The target is an oxidoreductase of the short-chain dehydrogenase/reductase family from Actinomycetes: MRDLVTAAGDVDILVNNAGIWSTPEPTEQISEATLWASYWANVIAPFLLTGALAPRMARRGHGAIVNIGSITGFIGGDKSALYNSTKAAVHSLTKSWAAEYGPAGVRVNAVAPGPIATERAAESADHVAPVLARIPSRRMSTPDEVAAAVLFLASDEAANIHGAVLSVDGGWAAT

The starting design is a 66-residue minibinder: MSKLLDAKVTDDGFSLRSRDGRPILSAVDYDPETGVLELLVNSPENRRFRIRLFPDGRTEVEEIED

Structure prediction before any mutation:
């Protein structure tokens, strides 16, 4: 972590966007290696990056952190315990870090996407169509739509937004 | 017009860049075979760094060019 801080210098914006999604699997079929990899990428790495960078933002009196959650962090699902739990952790950390660093002018928020229209989603068209019928907008979000929400939360235009988990899911989580 | 930030969408996600030199760190990729997280840093004076964060906590840092 010292090498990261030396190379990056005074970071003003942190985006915790890397992570993994896995296909639905029963809890008993999740290997320990998969469990560790998922928590590493989705939870622990954001935690370590925030711990290294957020105190420095706070000392300077400004900064923004945007985490990528998921609507699955709000809900449970069959065969989804691993992924959903990591995203619930991200939502919880967002709120705790907002409370911790907010007094020093650091904003911490999350974007919670629903289904995103990617090439991988196209490969699962039969599974996707029934899901879309339940979503108010009747469609997936595009990667550009998710990116726009992240950009807004990272920008000074999001002044006084602290600890928000902004759904970009076509209204799924609202219904 | 007045926006100081841009986003670029990639196959694996997106990255942010600042138009005013504001330093941004983005986690941009994950290698499931090695567990390595790739970070991009845009720092003042348009310097860019690639940082590889290993599961054991090690970091490797490389300044990169466009």
């Amino acid at each position: 972590m010292r090498d990261l801080v030396t190379a990056a210098g005074d970071v003003d914006i942190l985006v915790n966007n890397a992570g993994i999604w896995s296909t639905p699997e029963p809890t008993e079929q999740i290997s320990e290696a998969t469990l560790w990899a998922s928590y590493w990428a989705n939870v622990i790495a954001p935690f370590l990056l925030t711990g290294a960078l957020a105190p420095r933002m706070a000392r300077r009196g400004h900064g923004a952190i945007v985490n990528i959650g998921s609507i699955t962090g709000f809900i449970g699902g069959d065969k989804s315990a691993l992924y959903n739990s990591t995203k619930a952790a991200v939502h919880s950390l967002t709120k705790s870090w907002a409370a911790e660093y907010g007094p020093a002018g650091v904003r911490v928020n999350a974007v919670a996407p629903g289904p995103i229209a990617t090439e991988r989603a196209a490969e699962s068209a039969d599974h996707v169509a029934p899901v879309l019928a339940r979503i108010p907008s009747r469609r997936m979000s595009t990667p550009d739509e998710v990116a726009a929400a992240v950009l807004f939360l990272a920008s000074d235009e999001a002044a006084n937004i602290h600890g928000a988990v902004l759904s970009v899911d076509g209204g799924w989580a609202a219904t | 017009m007045s926006k100081l930030l841009d986003a670029k969408v990639t196959d694996d996600g997106f990255s942010l860049r600042s138009r005013d030199g504001r330093p941004i760190l983005s986690a941009v990729d994950y290698d499931p075979e090695t567990g390595v997280l790739e970070l991009l840093v845009n720092s003042p004076e348009n310097r860019r760094f690639r940082i590889r964060l290993f599961p054991d906590g090690r970091t490797e840092v490389e300044e990169i060019e466009d």

The site centers on the target strand running from Ile13 to Asn16. The binder's third strand pairs with it, backbone to backbone, through Pro23, Leu25 and Ala27. On one side, the binder's first two strands meet a target helix carrying Ala147, Val150 and Leu151. On the other, its later strands cover the target helices bearing Leu4, Ala7, Trp40 and Leu49.

Nothing here is measured in a lab: every structure and outcome is a computer prediction. Each design alters the best one so far, called the template.

The first design makes the change L5Y. The binder's Leu5, on its first strand, rests against target Ile13, Leu151, Ala154 and Ser155. The modeled complex suggests that L5Y loosens binding, so the template stays. Tyrosine keeps the other partners but loses Ala154. Its flat, polar-tipped ring probably fits this mostly nonpolar patch less well than a branched leucine.

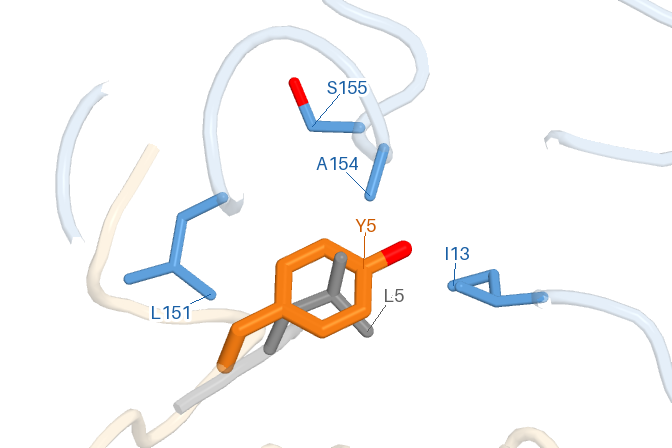
L5Y beside target Ile13, Leu151, Ala154 and Ser155, with the old side chain gray, the new one orange and the target's residues blue. Here and below, any dashes link polar atoms that lie close in one sampled model; the text counts only contacts that most of the models share.

Next come L25F, A27M and G57M. On the binder's pairing strand, Leu25 touches target Val11 and Leu14, while Ala27 hydrogen-bonds to the backbone of target Val15 and Ala18. Binder Gly57 grazes target Met1. Of the two, template and variant, the better predicted binder is the template. All the new side chains reach more nonpolar surface, with Phe25 adding target Leu4, Ala8, Leu49 and Leu53, but position 27 loses its backbone bonds. The extra bulk may pry the paired strands apart.

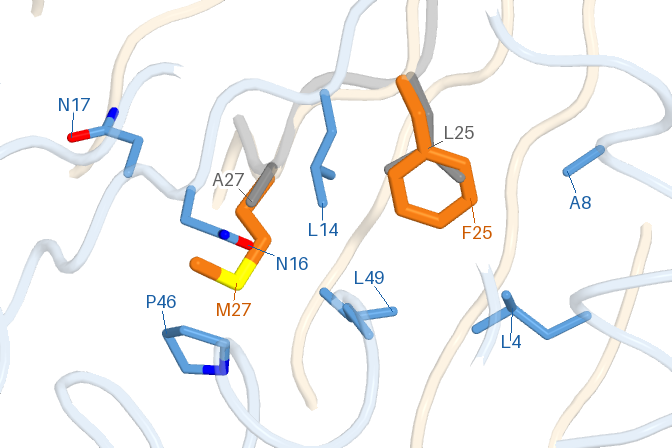
L25F and A27M among target Leu4, Ala8, Leu14, Asn16, Pro46 and Leu49.

Another design combines L16E, L25F and L39K. These binder leucines lie against target Val15 and Leu151, Val11 and Leu14, and Leu49, respectively. After these changes, the predicted affinity is far lower. The model finds no reliable way to dock the variant. A likely cause is the cost of burying charged glutamate and lysine against hydrocarbon, though the changes cannot be separated.

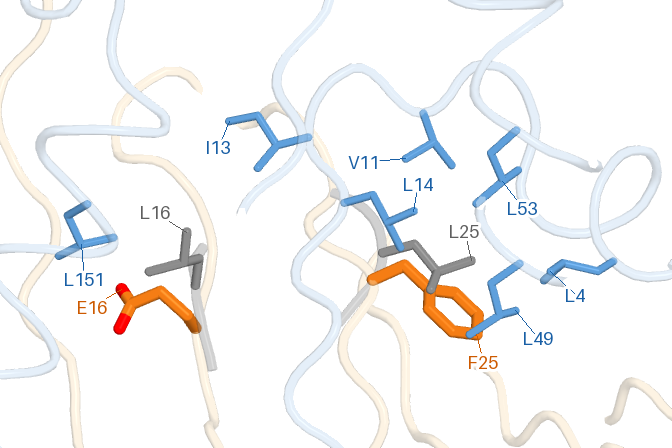
L25F and L16E with target Val11, Ile13, Leu14, Leu49 and Leu151.

F49Q alters the binder's fifth strand, where Phe49 leans on target Ala7. The predicted affinity marks an improvement, and this design becomes the template. Gln49 only brushes Ala7. Elsewhere, binder Leu25 reaches target Leu53 and binder Asp12 forms a salt bridge with target Arg120. Removing the ring may let the binder settle differently, but the local contacts do not explain the gain.

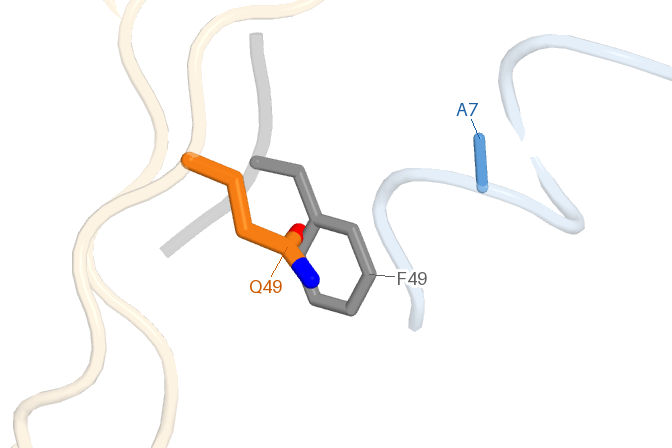
F49Q next to target Ala7.

F14H and I51L follow. Phe14, on the binder's second strand, contacts target Asn17, Ile68, Ala147 and Val150, and binder Ile51 sits on target Leu4, Ala7 and Ala8. If both go ahead, the template is expected to remain the better binder. His14 holds no lasting contact, and Leu51 only skims Leu4 and Ala7. Histidine is probably too polar for this pocket, though the altered branching at position 51 could also matter.

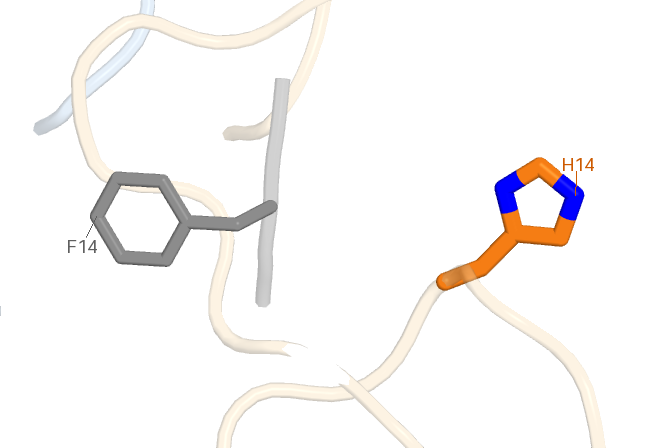
F14H, with the old binder laid onto the new pose and no target residue close enough to draw.

The next design carries L16I, R22K and Y30R. In the binder, Leu16 touches target Val15, Val150 and Leu151; the loop residue Arg22 lies along target Asp12 and Ile13 and forms a salt bridge with Asp156; and Tyr30 covers target Trp40 and Ala41. Modeling suggests that these changes greatly loosen binding, and they are dropped. Ile16 keeps its partners, and Lys22 keeps the salt bridge while losing Ile13. Arg30 leaves the helix for target Ile20. That makes the loss of the aromatic ring the leading suspect, although it is not isolated.

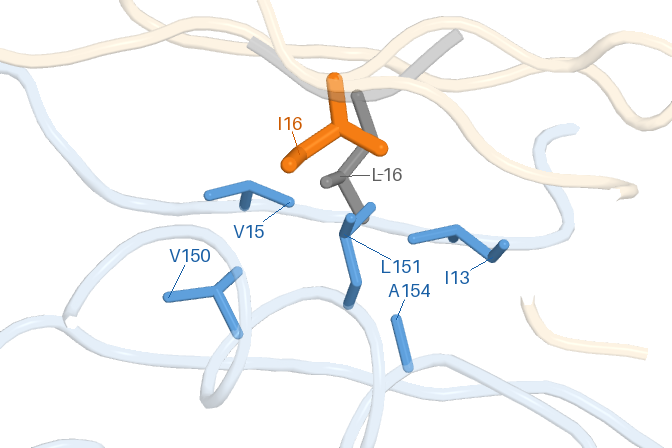
L16I among target Ile13, Val15, Val150, Leu151 and Ala154.

L5W, S26F and A27G arrive together. Binder Leu5 occupies its patch by target Ile13 and Leu151, Ser26 grazes target Val15, and Ala27 bonds to the backbone of target Val15, Asn17 and Ala18. Between this variant and the template, the prediction favors the template. Trp5 finds no stable partner, Phe26 makes only glancing contact, and Gly27 retains a bond to Asn17 alone. Tryptophan may be too large, and flexible glycine may weaken the strand pairing.

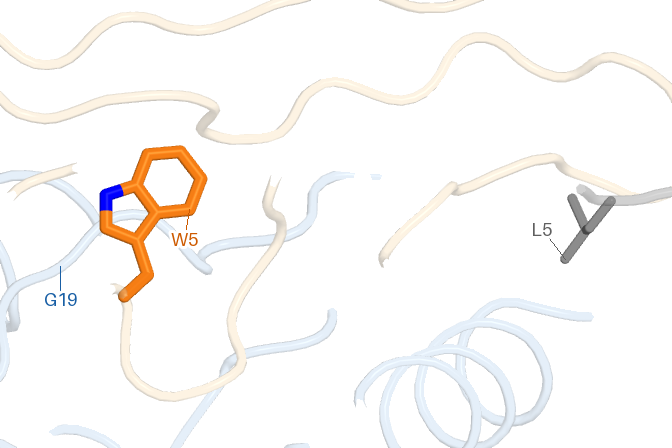
L5W, with the old binder laid onto the new pose and target Gly19 drawn.

I24L changes a residue of the binder's pairing strand that rests on target Ile13. Afterward, the predicted affinity is about the same, and the template is kept. Leu24 touches Ile13 too, so either aliphatic shape seems to serve. The salt bridge to target Arg120 disappears, which suggests it contributes little.

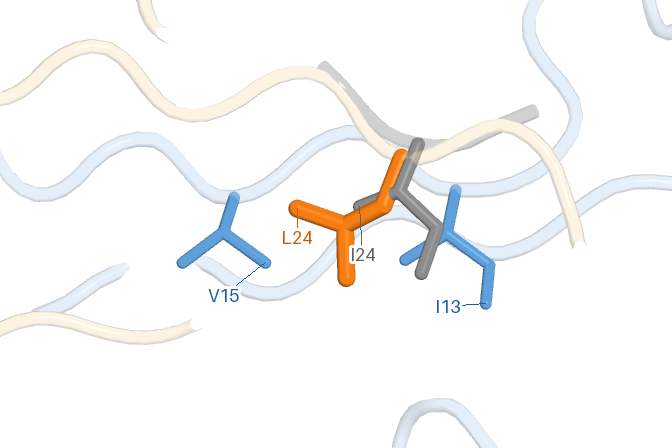
I24L beside target Ile13 and Val15.

S26Q and V28T lie on the same strand, where binder Ser26 and Val28 lightly touch target Val15 and Ala18, respectively. In predicted affinity, this is an improvement over the template, and both changes are carried forward. Gln26 now lies against Val15, while Thr28 brushes target Asn17 and Ala18. Binder Pro23 and Leu25 also gain contact with target Val11 and Leu14. Glutamine's longer chain may cover Val15 better, and threonine suits a strand, but the credit belongs to the pair.

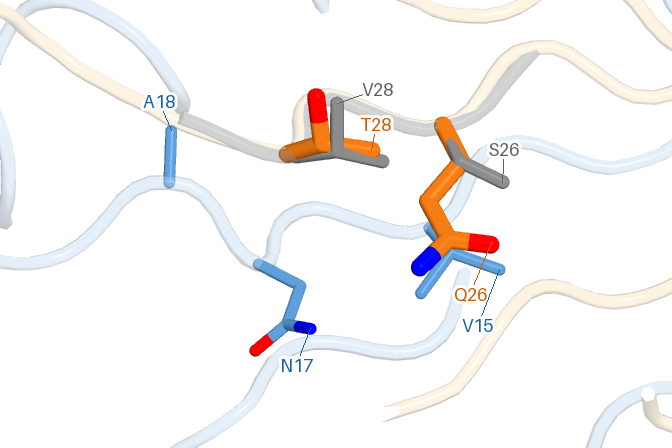
S26Q and V28T near target Val15, Asn17 and Ala18.

The following design makes V9K, P23F and T28N. Binder Val9 sits on target Pro143 and Asp144, Pro23 lies along target Asp10 to Asp12, and Thr28 skims target Asn17 and Ala18. If these go ahead, the template is predicted to stay the stronger binder. Lys9 loses Pro143 and scarcely reaches Asp144, despite the opposite charge. Phe23 preserves the strand pairing, and Asn28 remains peripheral. Losing valine's compact nonpolar contact is a plausible cause, as is asparagine's weaker preference for strands.

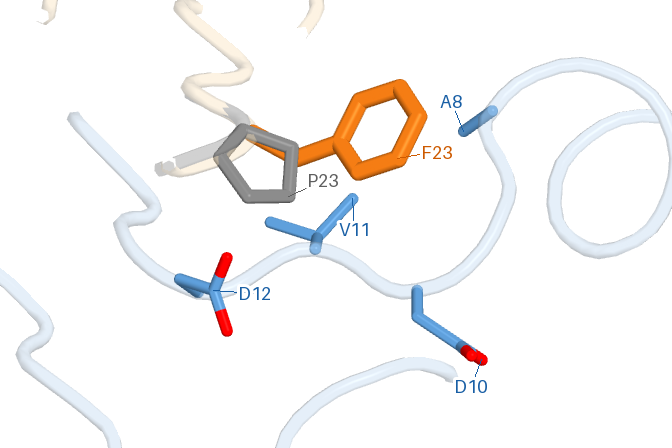
P23F with target Ala8, Asp10, Val11 and Asp12.

P23L is paired with P32G. Binder Pro23 starts the pairing with target Asp12 and Ile13, and Pro32, in a loop, grazes target Ala37. The modeled complex suggests that binding hardly changes, so the template stands. Leu23 keeps the pairing and adds a backbone hydrogen bond to Asp12, while Gly32 has no settled contact. Neither proline appears essential, unless their effects cancel.

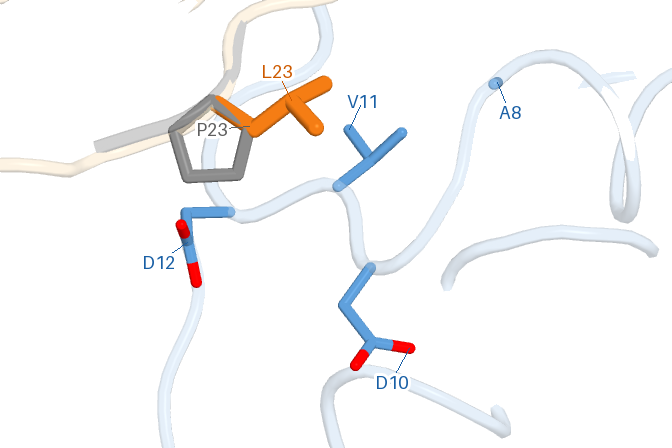
P23L with target Ala8, Asp10, Val11 and Asp12.

Next are Y30K and V41A. Binder Tyr30 spans target Ile20, Ala37, Trp40 and Ala41, and binder Val41, on the fourth strand, just reaches target Ala8. Of the two designs, the template is the better predicted binder. Lys30 moves to the target loop from Ala18 to Ile20, Ala41 in the binder loses touch, and binder Ala27 gives up its bonds to target Asn17 and Ala18. As with arginine, a flexible charged chain seems a poor substitute for a ring against the Trp40 helix.

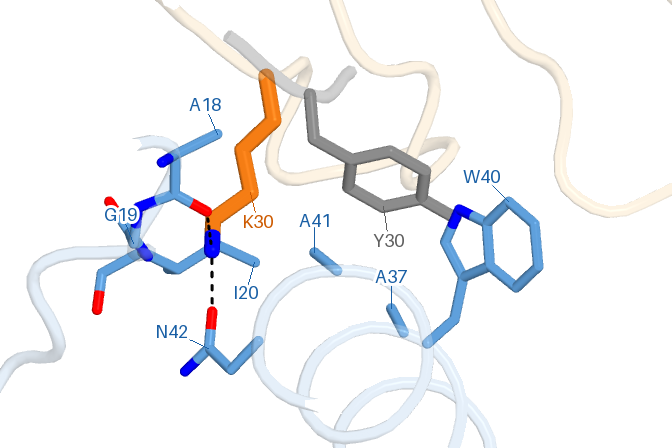
Y30K among target Ala18, Gly19, Ile20, Ala37, Trp40 and Ala41.

D29P and V36A alter binder Asp29, which brushes target Ala18, and binder Val36, which has no regular partner. After these changes, the computed affinity is lower, and neither is kept. Pro29 contacts target Ala18 and Ile20, and Ala36 grazes target Trp40, but binder Tyr30 loses Ile20 and Ala37. Proline's rigid backbone may distort the strand and shift its neighbor.

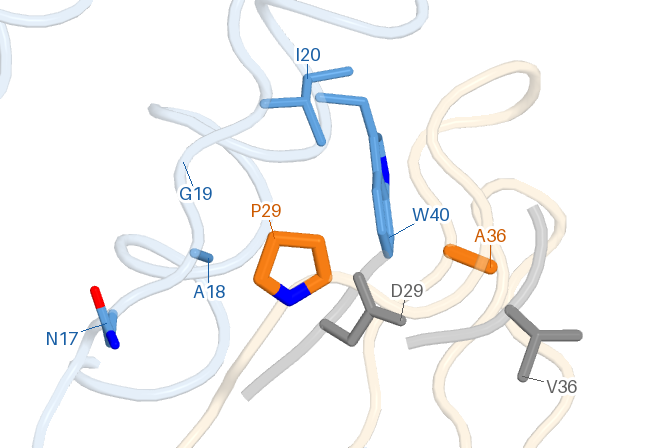
D29P and V36A near target Asn17, Ala18, Ile20 and Trp40.

Another design brings D11E, P23M and S43R. The binder's loop residue Asp11 skims target Thr118 and Pro143, Pro23 lies along target Asp10 to Asp12, and Ser43, on the fourth strand, makes no consistent contact. The affinity prediction is an improvement, and this becomes the template. Arg43 hydrogen-bonds to the backbone of target Ala7 and Ala8, and Met23 behaves much as leucine did. Glu11 sits near the like-charged target Glu119, which should not help. Arginine capping the end of that short helix is a plausible source of the gain, though it is never tested alone.

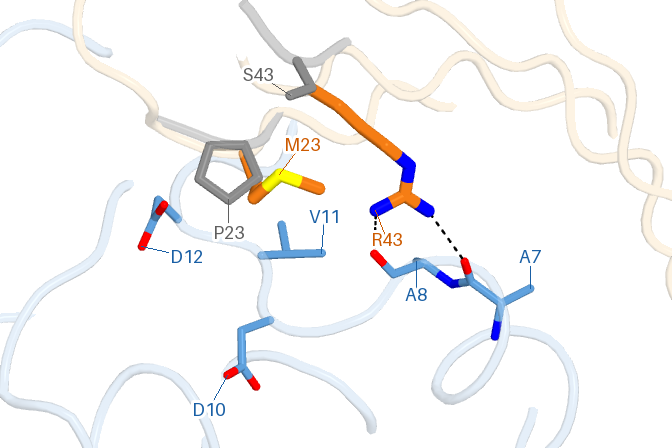
P23M and S43R with target Ala7, Ala8, Asp10, Val11 and Asp12.

R22Q, A27L and D29S follow. Binder Arg22 forms its salt bridge with target Asp156, Ala27 pairs with target Val15, Asn17 and Ala18, and Asp29 grazes Ala18. If these go ahead, the template is expected to bind better than the variant, so it stays. Neutral Gln22 loses the salt bridge, and Ser29 remains marginal. Leu27 keeps its backbone bonds and adds contact with target Ala45, Pro46 and Leu49. The lost charge pair may outweigh that packing, or leucine may crowd the site.

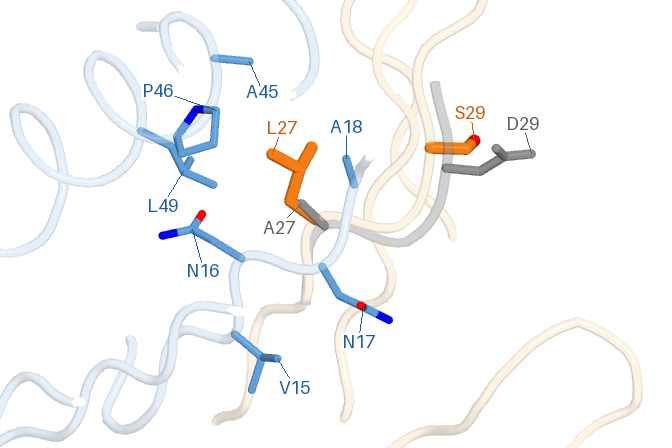
A27L and D29S among target Val15, Asn17, Ala18, Ala45, Pro46 and Leu49.

L5Y and I24L are now combined. Both binder residues touch target Ile13, and Leu5 also meets target Leu151, Ala154 and Ser155. The modeled complex suggests that the pair loosens binding, and the template is retained. Leu24 holds Ile13, but Tyr5 loses Ala154 and Ser155. Since I24L alone made little difference earlier, tyrosine is probably responsible.

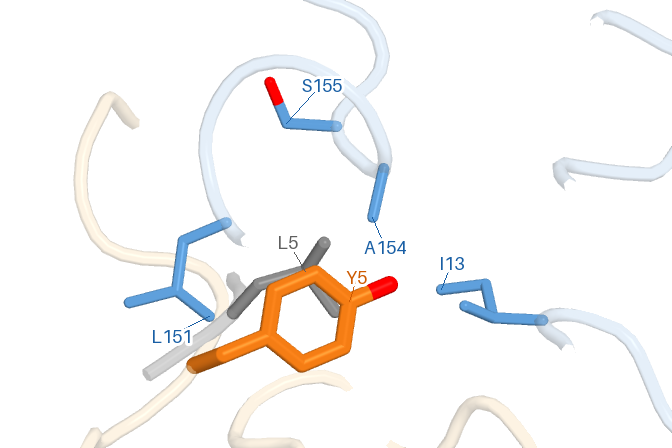
L5Y beside target Ile13, Leu151, Ala154 and Ser155.

The best design carries D11E, P23M, S26Q, V28T, S43R and F49Q. It has a confidently modeled interface and is predicted to bind far better than the start: MSKLLDAKVTEDGFSLRSRDGRMILQATDYDPETGVLELLVNRPENRRQRIRLFPDGRTEVEEIED

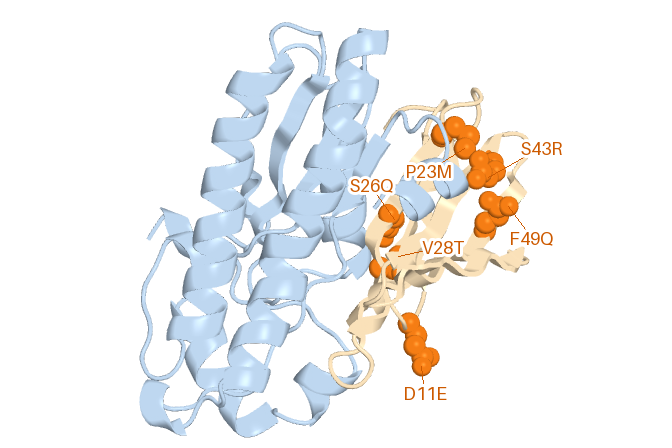
The whole final complex, with the target pale blue, the binder pale orange and the side chains that differ from the start as orange spheres.

The predictions favor a binder that keeps positions 23, 25 and 27 paired with the target backbone from Asp12 to Ala18, with nonpolar side chains on both sides. Toward target Leu151, that means leucine at binder positions 5 and 16, valine at 9 and phenylalanine at 14. Toward the target's Leu4 and Trp40 helices, it means leucine at 25, 37 and 39, isoleucine at 51, alanine at 27 and tyrosine at 30.

Polar residues fare best around the rim. The favored binder has Arg22 facing target Asp156, Arg43 reaching the backbone of target Ala7 and Ala8, Gln26 with Thr28, and glutamine in place of phenylalanine at 49, the only gain traced to a single change. Positions 23 and 24 tolerate other aliphatic side chains.

The predictions argue against large rings at binder position 5. Less directly, because the changes came in groups, they discourage charges at 9, 16, 30 and 39, histidine at 14, proline at 29, and either glycine or added bulk at 27. Touching more of the target does not by itself improve predicted binding.